Client: The target is hydroxymyristoyl-ACP dehydratase from a Gammaproteobacteria bacterium.

Target sequence: MVNDSVNLRVAVSHPCFPGHFPGNPIVPGVVILDMVTENILARYPGCRISGFPKVKFLSPLSPDIEFLLTWEERPDGDIDFYCDTENLRLVQGRIRLDKTR

Starting antibody Fv, numbered sequentially along each chain: VH: EVQLQESGPSLVKPSQTLSLTCSVTGDSIAVKHLSWIRKFPGNKLEYMGYIEGNGSTKYHPSLKSRISITRDTSKNQHYLQLSSVTTEDTATYYCANLRRGYWGEGTLVTVSA VL: DIVLTQSPATLSVTPGDSVSLSCRASQSVDNRLHWYQQKSHESPRLLIKYASIRESGIPSRFSGSGSGTDFTLSINSVETEDFGMYFCQQSYNQLSTFGGGTKLEIK

Here is the predicted structure of the unmutated complex.
């Protein structure tokens, strides 16, 4: 079972923040999922994301707040992932991988 | 590289307010979320509370009437205030980002008449 | 508070021995259990995060296992620099707690 982690953040300069939300910048969930998939796929060459069987957003993420992405392989080949600040869980979910052909 | 350094008085009298500063150098964005932890004589560690990047704080319930954690982002400094101290507050105080494993060197504060 | 109970309180070993340190939580903390080493007059050093992920720069003789309430830090072939205090810490709640520690000392 692969247990791995990477520290991530979304800079305040990120293009997702204009328009999300005036006076209260919050990282959109899709931006977090894009970062998750990009970083996990870097460890699985020859694979693609075919779906997200589960995703639960638990806490909002602000600009420049660092968080830790951790993940582990399931016996069925799906990947469980977790994004945490020091004291809060931001998101947890599951990714389905397929081989690229 | 990030470095954390606690500073403040090493001796405080009972009933006074303990005030400490944590100075952050290096990549200060990596430690916008900062916790205060203290180690008592006998090696017991207590998580006192934290401040997150958006300025929100949360404190241990046993301390919540006496503790204040604040930050000056322009100086890359965090502050701990603990009011109405007793000899039971004698400890080594650390500022830390636990997720990254960054800890200050710690500063021993003795509360004594 | 989530109480973390570490055992044994003291472990006396000879360099080259392999040891296991236990941390038990009063309720499930999933995999949000972390291990630190602290030597005299030093700050704690993160060894293992999320039960089993070794921090960068930590020797491969250190490993962690467990989930839920029962966790183990294993040291395969203890070296002289490994003697000191070992603490577990949970981050399941917003307010963390630490175990009481295990002292690893030379026999």
């Amino acid at each position: 079972m692969v247990n791995d982690s990477v520290n991530l953040r979304v800079a305040v300069s990120h293009p997702c923040f204009p328009g999300h939300f005036p006076g209260n910048p919050i990282v959109p969930g899709v931006v977090i999922l894009d970062m998750v998939t990009e970083n996990i796929l870097a460890r699985y060459p020859g694979c693609r994301i075919s779906g997200f069987p589960k995703v639960k957003f638990l806490s909002p993420l602000s600009p420049d707040i660092e968080f830790l992405l951790t993940w582990e392989e399931r016996p069925d080949g799906d990947i469980d992932f977790y994004c945490d600040t020091e004291n809060l869980r931001l998101v947890q979910g599951r990714i389905r991988l397929d081989k690229t052909r | 590289e990030v470095q954390l350094q606690e500073s403040g008085p090493s001796l405080v009298k009972p009933s006074q307010t303990l005030s400490l500063t944590c100075s952050v150098t290096g990549d200060s964005i990596a430690v916008k979320h900062l916790s205060w932890i203290r180690k008592f004589p006998g090696n017991k560690l207590e998580y006192m509370g934290y401040i997150e990047g958006n300025g929100s704080t949360k404190y241990h319930p046993s301390l919540k009437s006496r503790i204040s954690i604040t930050r000056d982002t322009s100086k890359n400094q965090h502050y701990l205030q603990l009011s109405s101290v007793t000899t039971e507050d004698t400890a080594t105080y650390y500022c830390a980002n636990l997720r990254r494993g960054y800890w200050g060197e710690g500063t021993l504060v003795t509360v004594s008449a | 508070d989530i109480v973390l109970t570490q055992s044994p309180a003291t472990l006396s070993v000879t360099p080259g021995d392999s040891v296991s340190l236990s941390c038990r939580a009063s309720q499930s903390v999933d995999n949000r259990l972390h291990w630190y080493q602290q030597k005299s007059h030093e700050s704690p050093r993160l060894l293992i995060k999320y039960a089993s992920i070794r921090e960068s720069g930590i020797p491969s003789r250190f490993s962690g296992s467990g989930s839920g309430t029962d966790f183990t830090l294993s040291i395969n072939s203890v070296e002289t620099e490994d003697f000191g205090m070992y603490f577990c810490q949970q981050s399941y709640n917003q307010l963390s707690t630490f175990g009481g520690g295990t002292k690893l000392e030379i026999k």

Consultant: All structures and binding effects here are computed, not measured.

Client: Is changing heavy-chain alanine 30 to histidine, tyrosine 50 to methionine and alanine 96 to glycine, with light-chain tyrosine 50 to arginine, an improvement or a regression?

Consultant: A large predicted regression. Light-chain Tyr50 originally packs against target Leu68, Thr70 and Asp84, hydrogen-bonding to Asp84, while heavy-chain Tyr50 rests on target Asn87. Losing both rings may matter, but the mutant cannot be placed reliably.

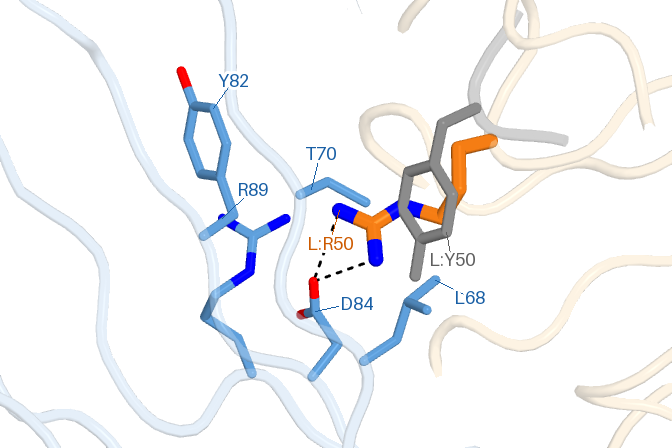
Light-chain tyrosine 50 to arginine near target Leu68, Thr70 and Asp84, with the old side chain gray, the new orange and the target blue. Each close-up shows one of several predicted models, with close polar atoms joined by dashes; the description keeps to bonds found in a majority of the models.

Client: What affinity change is expected from heavy-chain serine 35 to isoleucine, tyrosine 50 to leucine, glycine 53 to methionine and arginine 99 to aspartate?

Consultant: A large predicted decrease, with no dependable pose. Isoleucine cannot keep Ser35's hydrogen bond to target Glu86. Arg99 forms a salt bridge with target Glu66, which aspartate would probably repel.

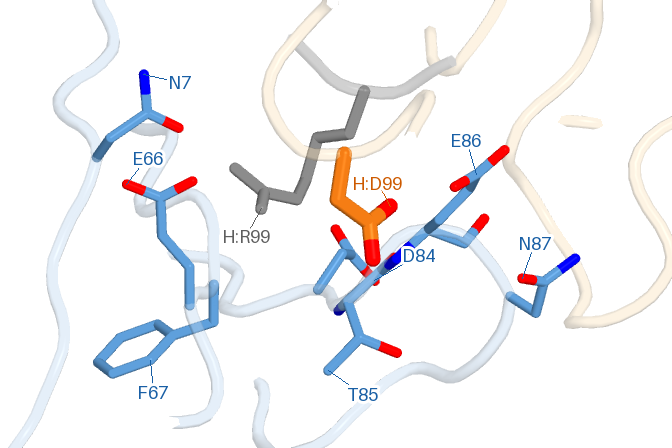
Heavy-chain arginine 99 to aspartate, overlaid on the earlier pose near target Glu66 and Glu86.

Client: What would heavy-chain asparagine 97 to leucine and light-chain serine 52 to aspartate do to binding?

Consultant: Probably weaken it greatly. Ser52 hydrogen-bonds to target Asn3 and Asn97 only grazes target Glu86. The mutant's placement is uncertain, and these modest contacts hardly explain the loss.

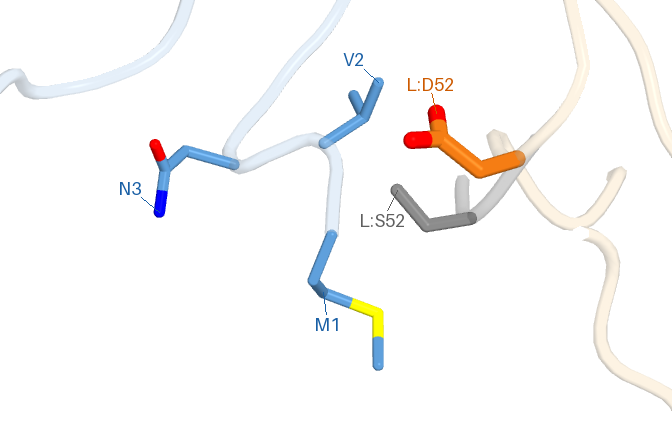
Light-chain serine 52 to aspartate beside target Met1, Val2 and Asn3.

Client: Are heavy-chain glutamate 52 to proline and glycine 53 to alanine tolerated?

Consultant: No, predicted affinity falls sharply, and no reliable pose emerges. The original residues merely brush target Leu88 and Ile65, respectively. Both replacements restrict the backbone, so they may distort CDR-H2.

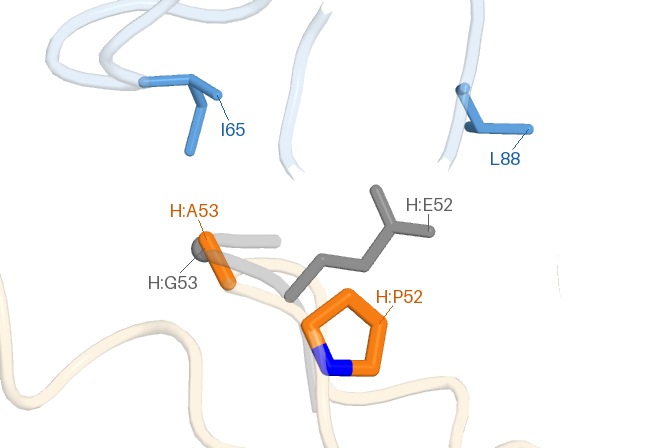
Heavy-chain glutamate 52 to proline and glycine 53 to alanine near target Ile65 and Leu88.

Client: Could heavy-chain arginine 99 to leucine and light-chain glutamine 94 to glutamate give a tighter hold?

Consultant: Yes, a tighter predicted hold, making this the working design. Leu99 gives up arginine's bonds to target Asn7 and Glu66 but still packs against Glu66, Phe67, Leu68, Thr85 and Glu86, a patch that may suit a nonpolar residue. Glu94 keeps the backbone hydrogen bond to target Asn87, and heavy-chain Tyr47 gains a bond to Glu86.

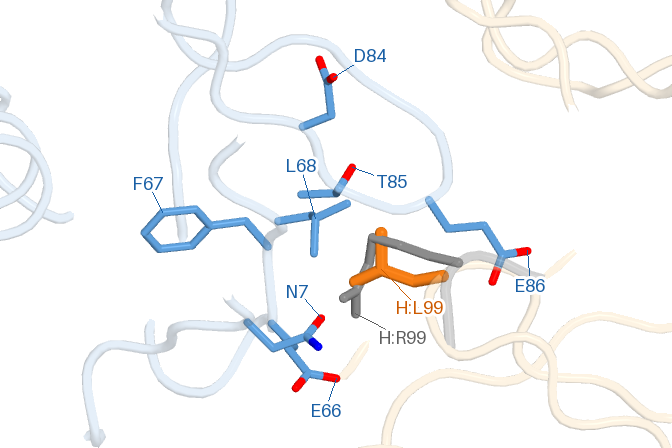
Heavy-chain arginine 99 to leucine among target Glu66, Phe67, Leu68 and Thr85.

Client: Do heavy-chain isoleucine 29 to methionine and asparagine 97 to lysine improve on the working design or set it back?

Consultant: They set it back, as modelled. Ile29's packing on target Arg9 and Asp64 dwindles to a glancing contact with Arg9, and Lys97 only skims target Glu66 and Glu86. Heavy-chain Tyr47 also loses its Glu86 bond, and Leu99 some packing.

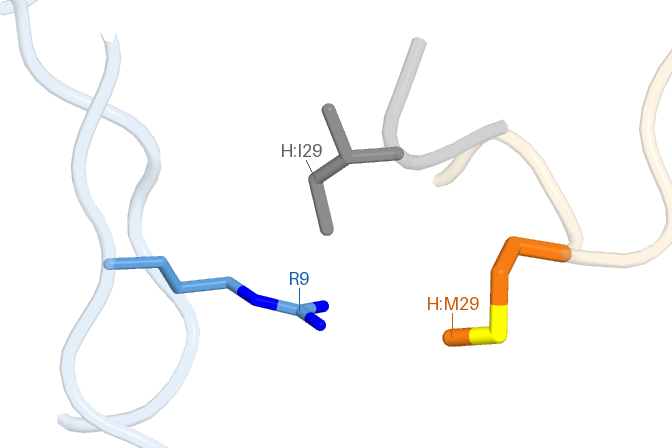
Heavy-chain isoleucine 29 to methionine near target Arg9, with the old binder overlaid on the new pose.

Client: How should affinity change with heavy-chain lysine 32 to tyrosine and leucine 99 to isoleucine?

Consultant: A steep decrease is predicted, without a trustworthy pose. Tyrosine cannot reproduce Lys32's salt bridge to target Asp64, and isoleucine, branching nearer the backbone, may fit leucine's patch poorly.

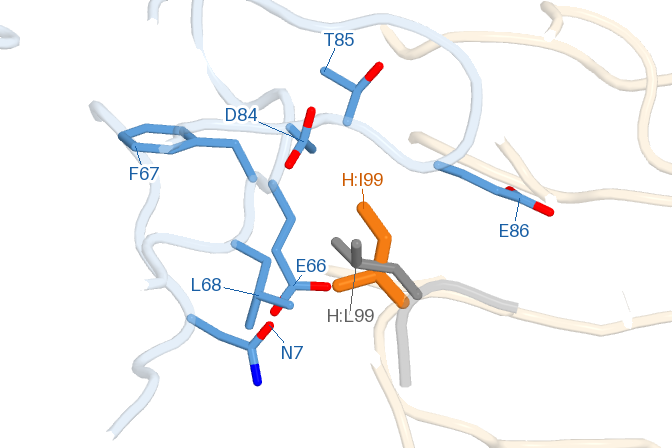
Heavy-chain leucine 99 to isoleucine near target Glu66, Phe67 and Thr85.

Client: What would you expect from heavy-chain glycine 53 to tryptophan and light-chain glutamate 94 to tryptophan?

Consultant: Much weaker predicted binding. Where glycine hardly reaches the target, Trp53 packs on Ser62, Pro63 and Ile65 and hydrogen-bonds to Ser62. Trp94 retains backbone bonding to target Asn87 but trades packing on Leu88 for Asn87. The contacts don't explain the drop.

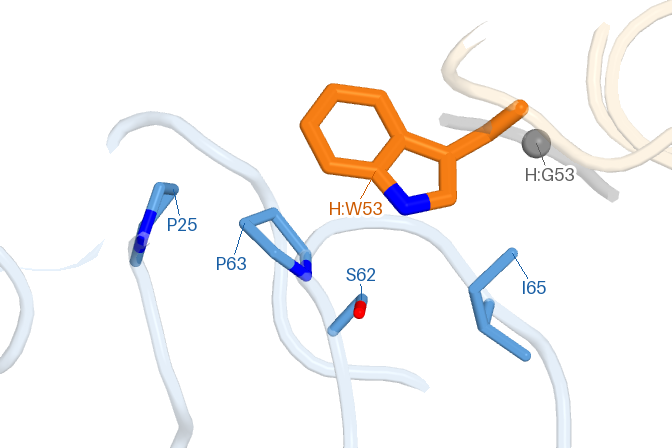
Heavy-chain glycine 53 to tryptophan beside target Ser62, Pro63 and Ile65.

Client: Are heavy-chain alanine 30 to lysine and glutamate 52 to aspartate tolerated?

Consultant: Yes, with predicted affinity about unchanged, so the working design stays. Position 30 makes no lasting contact either way, and the shorter Asp52 loses only a faint touch on target Ile65.

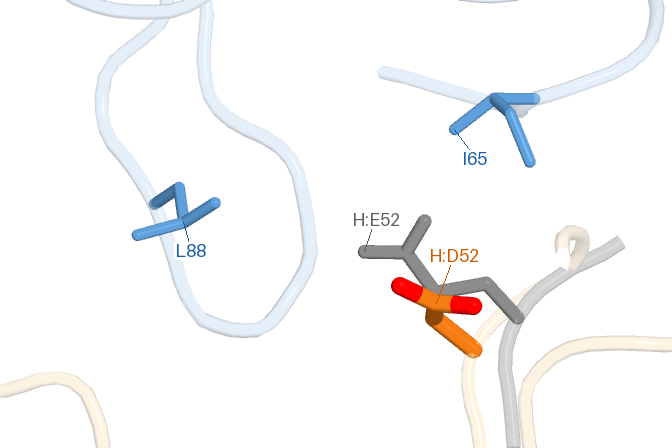
Heavy-chain glutamate 52 to aspartate near target Ile65 and Leu88.

Client: Could heavy-chain isoleucine 29 to glutamate, with alanine 30 to lysine, tighten the hold?

Consultant: Yes, the modelled hold tightens, and both edits join the working design. Glu29 replaces packing on target Arg9 and Asp64 with a backbone hydrogen bond to Arg9, whose positive charge may also favor glutamate. Lys30 brushes target Arg9 and Glu66, while heavy-chain Glu52 and Asn54 now pack on target Ile65.

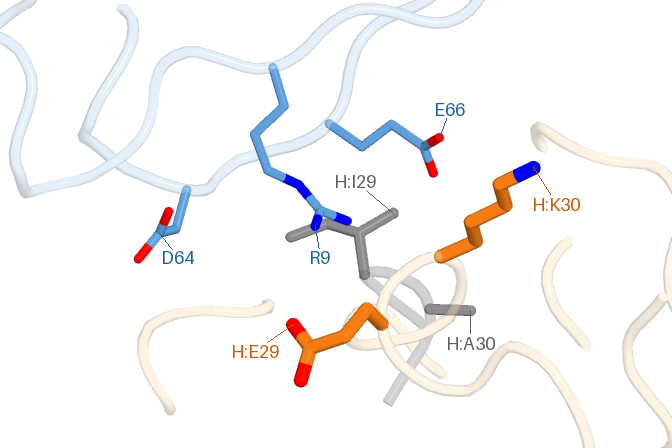
Heavy-chain isoleucine 29 to glutamate and alanine 30 to lysine near target Arg9, Asp64 and Glu66.

Client: Is heavy-chain glycine 101 to alanine, with light-chain aspartate 30 to glutamate, isoleucine 53 to leucine and asparagine 93 to serine, an improvement or a regression?

Consultant: A predicted improvement, and the new working design. The longer Glu30 turns a marginal contact with target Arg89 into a salt bridge, and light-chain Arg32 gains another with target Asp84. Position 53 shifts its packing from target Asn3 and Thr70 to Val2 and Asp4. Ala101 and Ser93 make little or no contact. The credit cannot be apportioned.

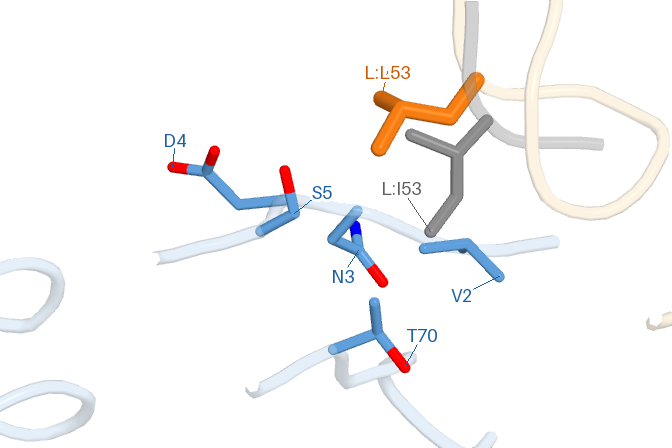
Light-chain isoleucine 53 to leucine near target Val2, Asn3, Asp4 and Thr70.

Client: What affinity change is expected from heavy-chain lysine 32 to arginine and leucine 98 to asparagine?

Consultant: A large computed decrease, and the pose shifts. Position 32 leaves its salt bridge with target Asp64 for Thr70, Glu72 and Tyr82, landing near the like-charged Arg89. Position 98 loses its packing and backbone hydrogen bond with target Glu86.

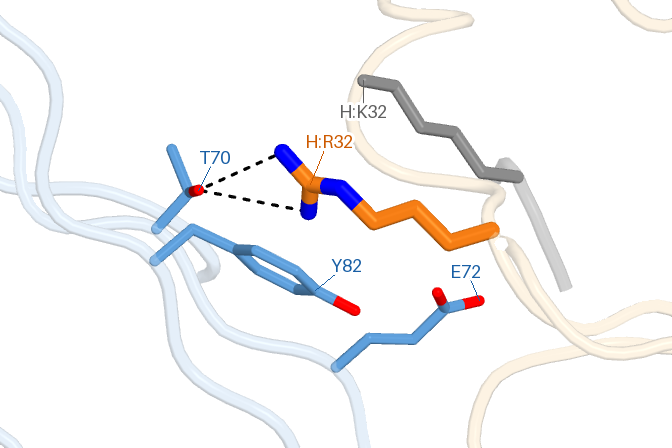
Heavy-chain lysine 32 to arginine near target Thr70, Glu72 and Tyr82, with the old binder overlaid on the new pose.

Client: What would heavy-chain asparagine 97 to proline and light-chain tyrosine 50 to tryptophan do to binding?

Consultant: Probably weaken it severely, and the pose is unresolved. Tyr50 sits against target Val2, Leu68 and Thr70 and bonds to Asp84; tryptophan is bulkier and lacks its hydroxyl. Asn97 makes scant contact, but proline could bend CDR-H3.

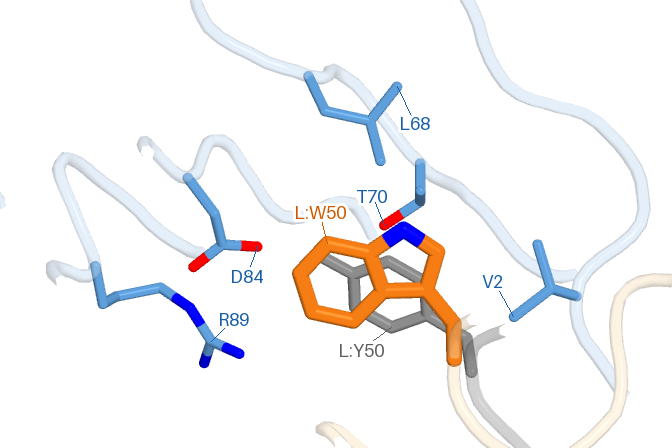
Light-chain tyrosine 50 to tryptophan among target Val2, Leu68, Thr70 and Asp84.

Client: Is heavy-chain serine 28 to valine tolerated alongside light-chain alanine 51 to valine, glutamate 94 to glutamine and leucine 95 to isoleucine?

Consultant: Yes, predicted affinity is similar, and the working design is kept. Gln94 preserves the backbone bond to target Asn87 and packing on Leu88; the other positions make no lasting contact. This hints that heavy-chain Leu99 mattered more than light-chain Glu94 in their joint gain.

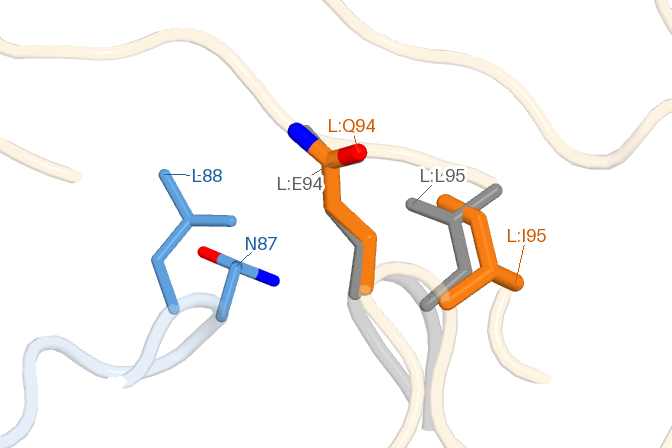
Light-chain glutamate 94 to glutamine and leucine 95 to isoleucine near target Asn87 and Leu88.

Client: Could heavy-chain tyrosine 50 to asparagine and leucine 98 to lysine give a tighter hold?

Consultant: No, a far looser predicted hold, with no credible pose. Tyr50 and Leu98 pack against target Asn87 and Glu86, respectively. Lysine's complementary charge apparently cannot make up for replacing these packing residues.

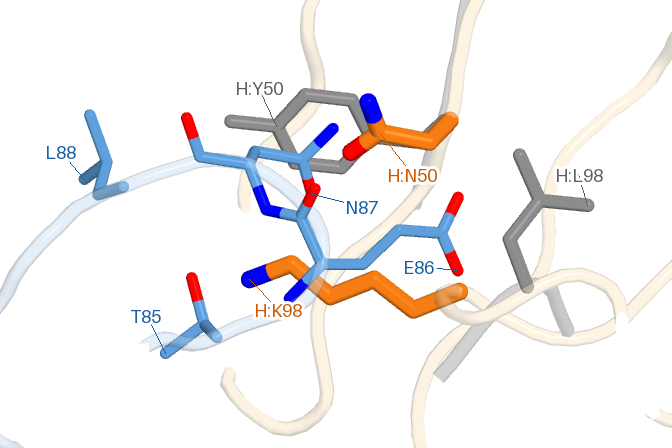
Heavy-chain tyrosine 50 to asparagine and leucine 98 to lysine, overlaid on the earlier pose near target Glu86 and Asn87.

Client: Are light-chain arginine 32 to proline and glutamate 94 to threonine a step forward or back?

Consultant: A predicted step back. Pro32 packs on target Arg89 and removes a like-charge pairing, but forfeits the salt bridge to Asp84. The shorter Thr94 loses the backbone bond to target Asn87 and scarcely reaches Leu88.

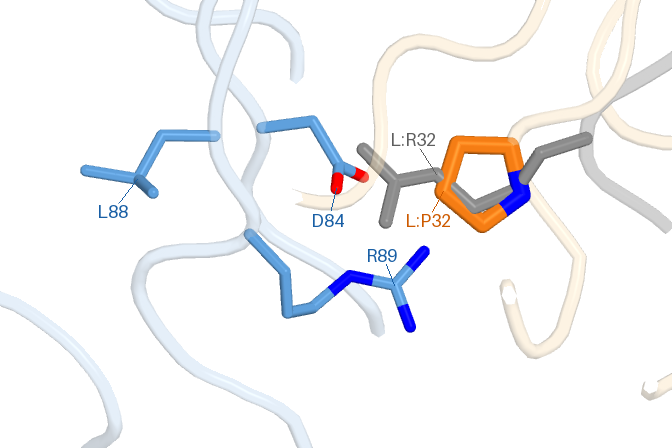
Light-chain arginine 32 to proline near target Asp84, Leu88 and Arg89.

Client: How should affinity respond to heavy-chain leucine 99 to arginine and light-chain leucine 53 to asparagine?

Consultant: With a large predicted decrease. Arg99 bonds to the backbone of target Asp84 and Thr85 without recovering its original Glu66 salt bridge, and heavy-chain Ser35 and Tyr47 lose their bonds to target Glu86. Asn53 gives up packing on target Val2 and Asp4, only grazing Met1 and Asn3.

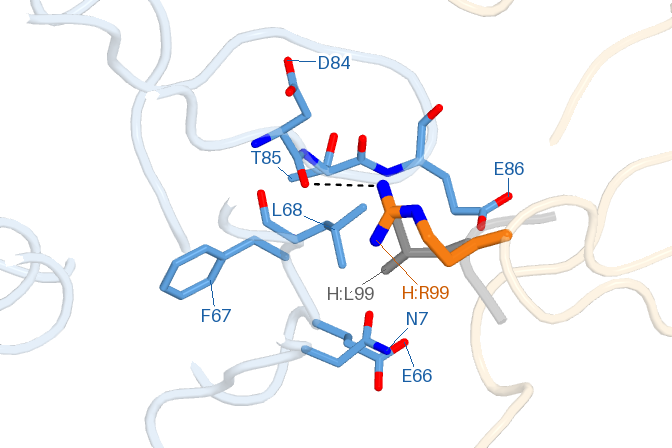
Heavy-chain leucine 99 to arginine near target Glu66, Asp84, Thr85 and Glu86.

Client: What would you expect from heavy-chain histidine 33 to asparagine and light-chain serine 91 to tyrosine?

Consultant: Much weaker predicted binding. His33 hydrogen-bonds to target Glu86 and Asn87, whereas Asn33 makes neither bond, and heavy-chain Tyr47 loses Glu86 too. Tyr91, like serine, only brushes Glu86. Disruption of this hydrogen-bond network is a plausible cause.

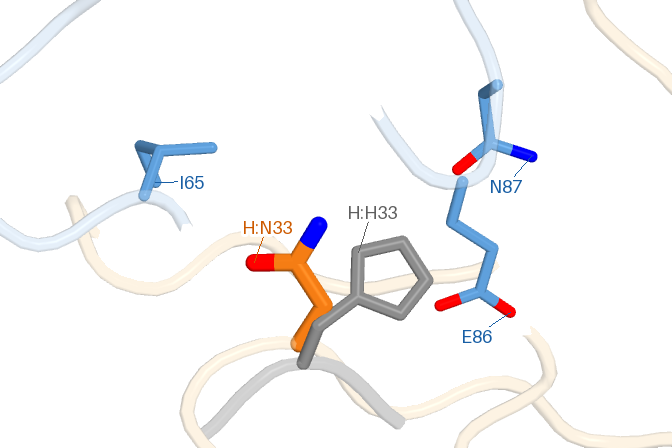
Heavy-chain histidine 33 to asparagine near target Ile65, Glu86 and Asn87.

Client: Which design comes out best, and what does this target want?

Consultant: The working design, predicted to bind far better than the start, with a confidently modelled interface. It carries heavy-chain Glu29, Lys30, Leu99 and Ala101, and light-chain Glu30, Leu53, Ser93 and Glu94.

Its sequence: VH: EVQLQESGPSLVKPSQTLSLTCSVTGDSEKVKHLSWIRKFPGNKLEYMGYIEGNGSTKYHPSLKSRISITRDTSKNQHYLQLSSVTTEDTATYYCANLLRAYWGEGTLVTVSA VL: DIVLTQSPATLSVTPGDSVSLSCRASQSVENRLHWYQQKSHESPRLLIKYASLRESGIPSRFSGSGSGTDFTLSINSVETEDFGMYFCQQSYSELSTFGGGTKLEIK

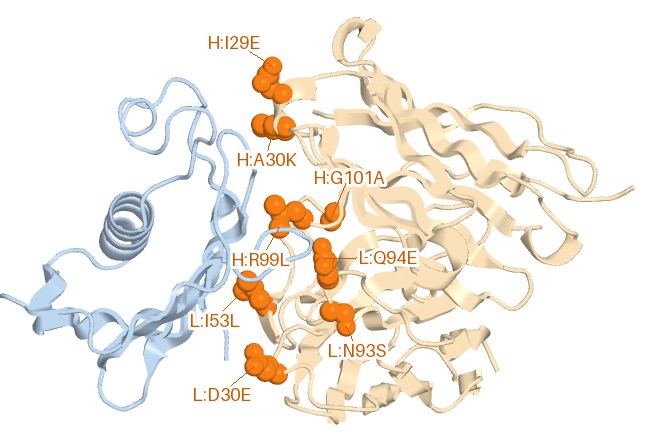
The whole final complex, with the target pale blue, the binder pale orange and side chains that differ from the start as orange spheres.

Consultant: The predictions favor surrounding target Glu86 and Asn87 with hydrogen-bond donors, at heavy-chain His33, Ser35 and Tyr47, and with packing from heavy-chain Tyr50, Leu98 and Leu99. Light-chain position 94 suits glutamate or glutamine, reaching target Leu88. Light-chain Tyr50 supplies a ring for target Val2, Leu68 and Thr70 and a hydroxyl for Asp84, with Leu53 packing on Val2.

Around this core, they favor complementary charges: heavy-chain Lys32 and Arg100 for target Asp64 and Glu66, and light-chain Arg32 and Glu30 for target Asp84 and Arg89.

They disfavor replacing either Tyr50, putting prolines in these loops, enlarging heavy-chain Gly53 or disturbing the bonds to target Glu86. Every mutant combines edits, so these single-position preferences remain inferences.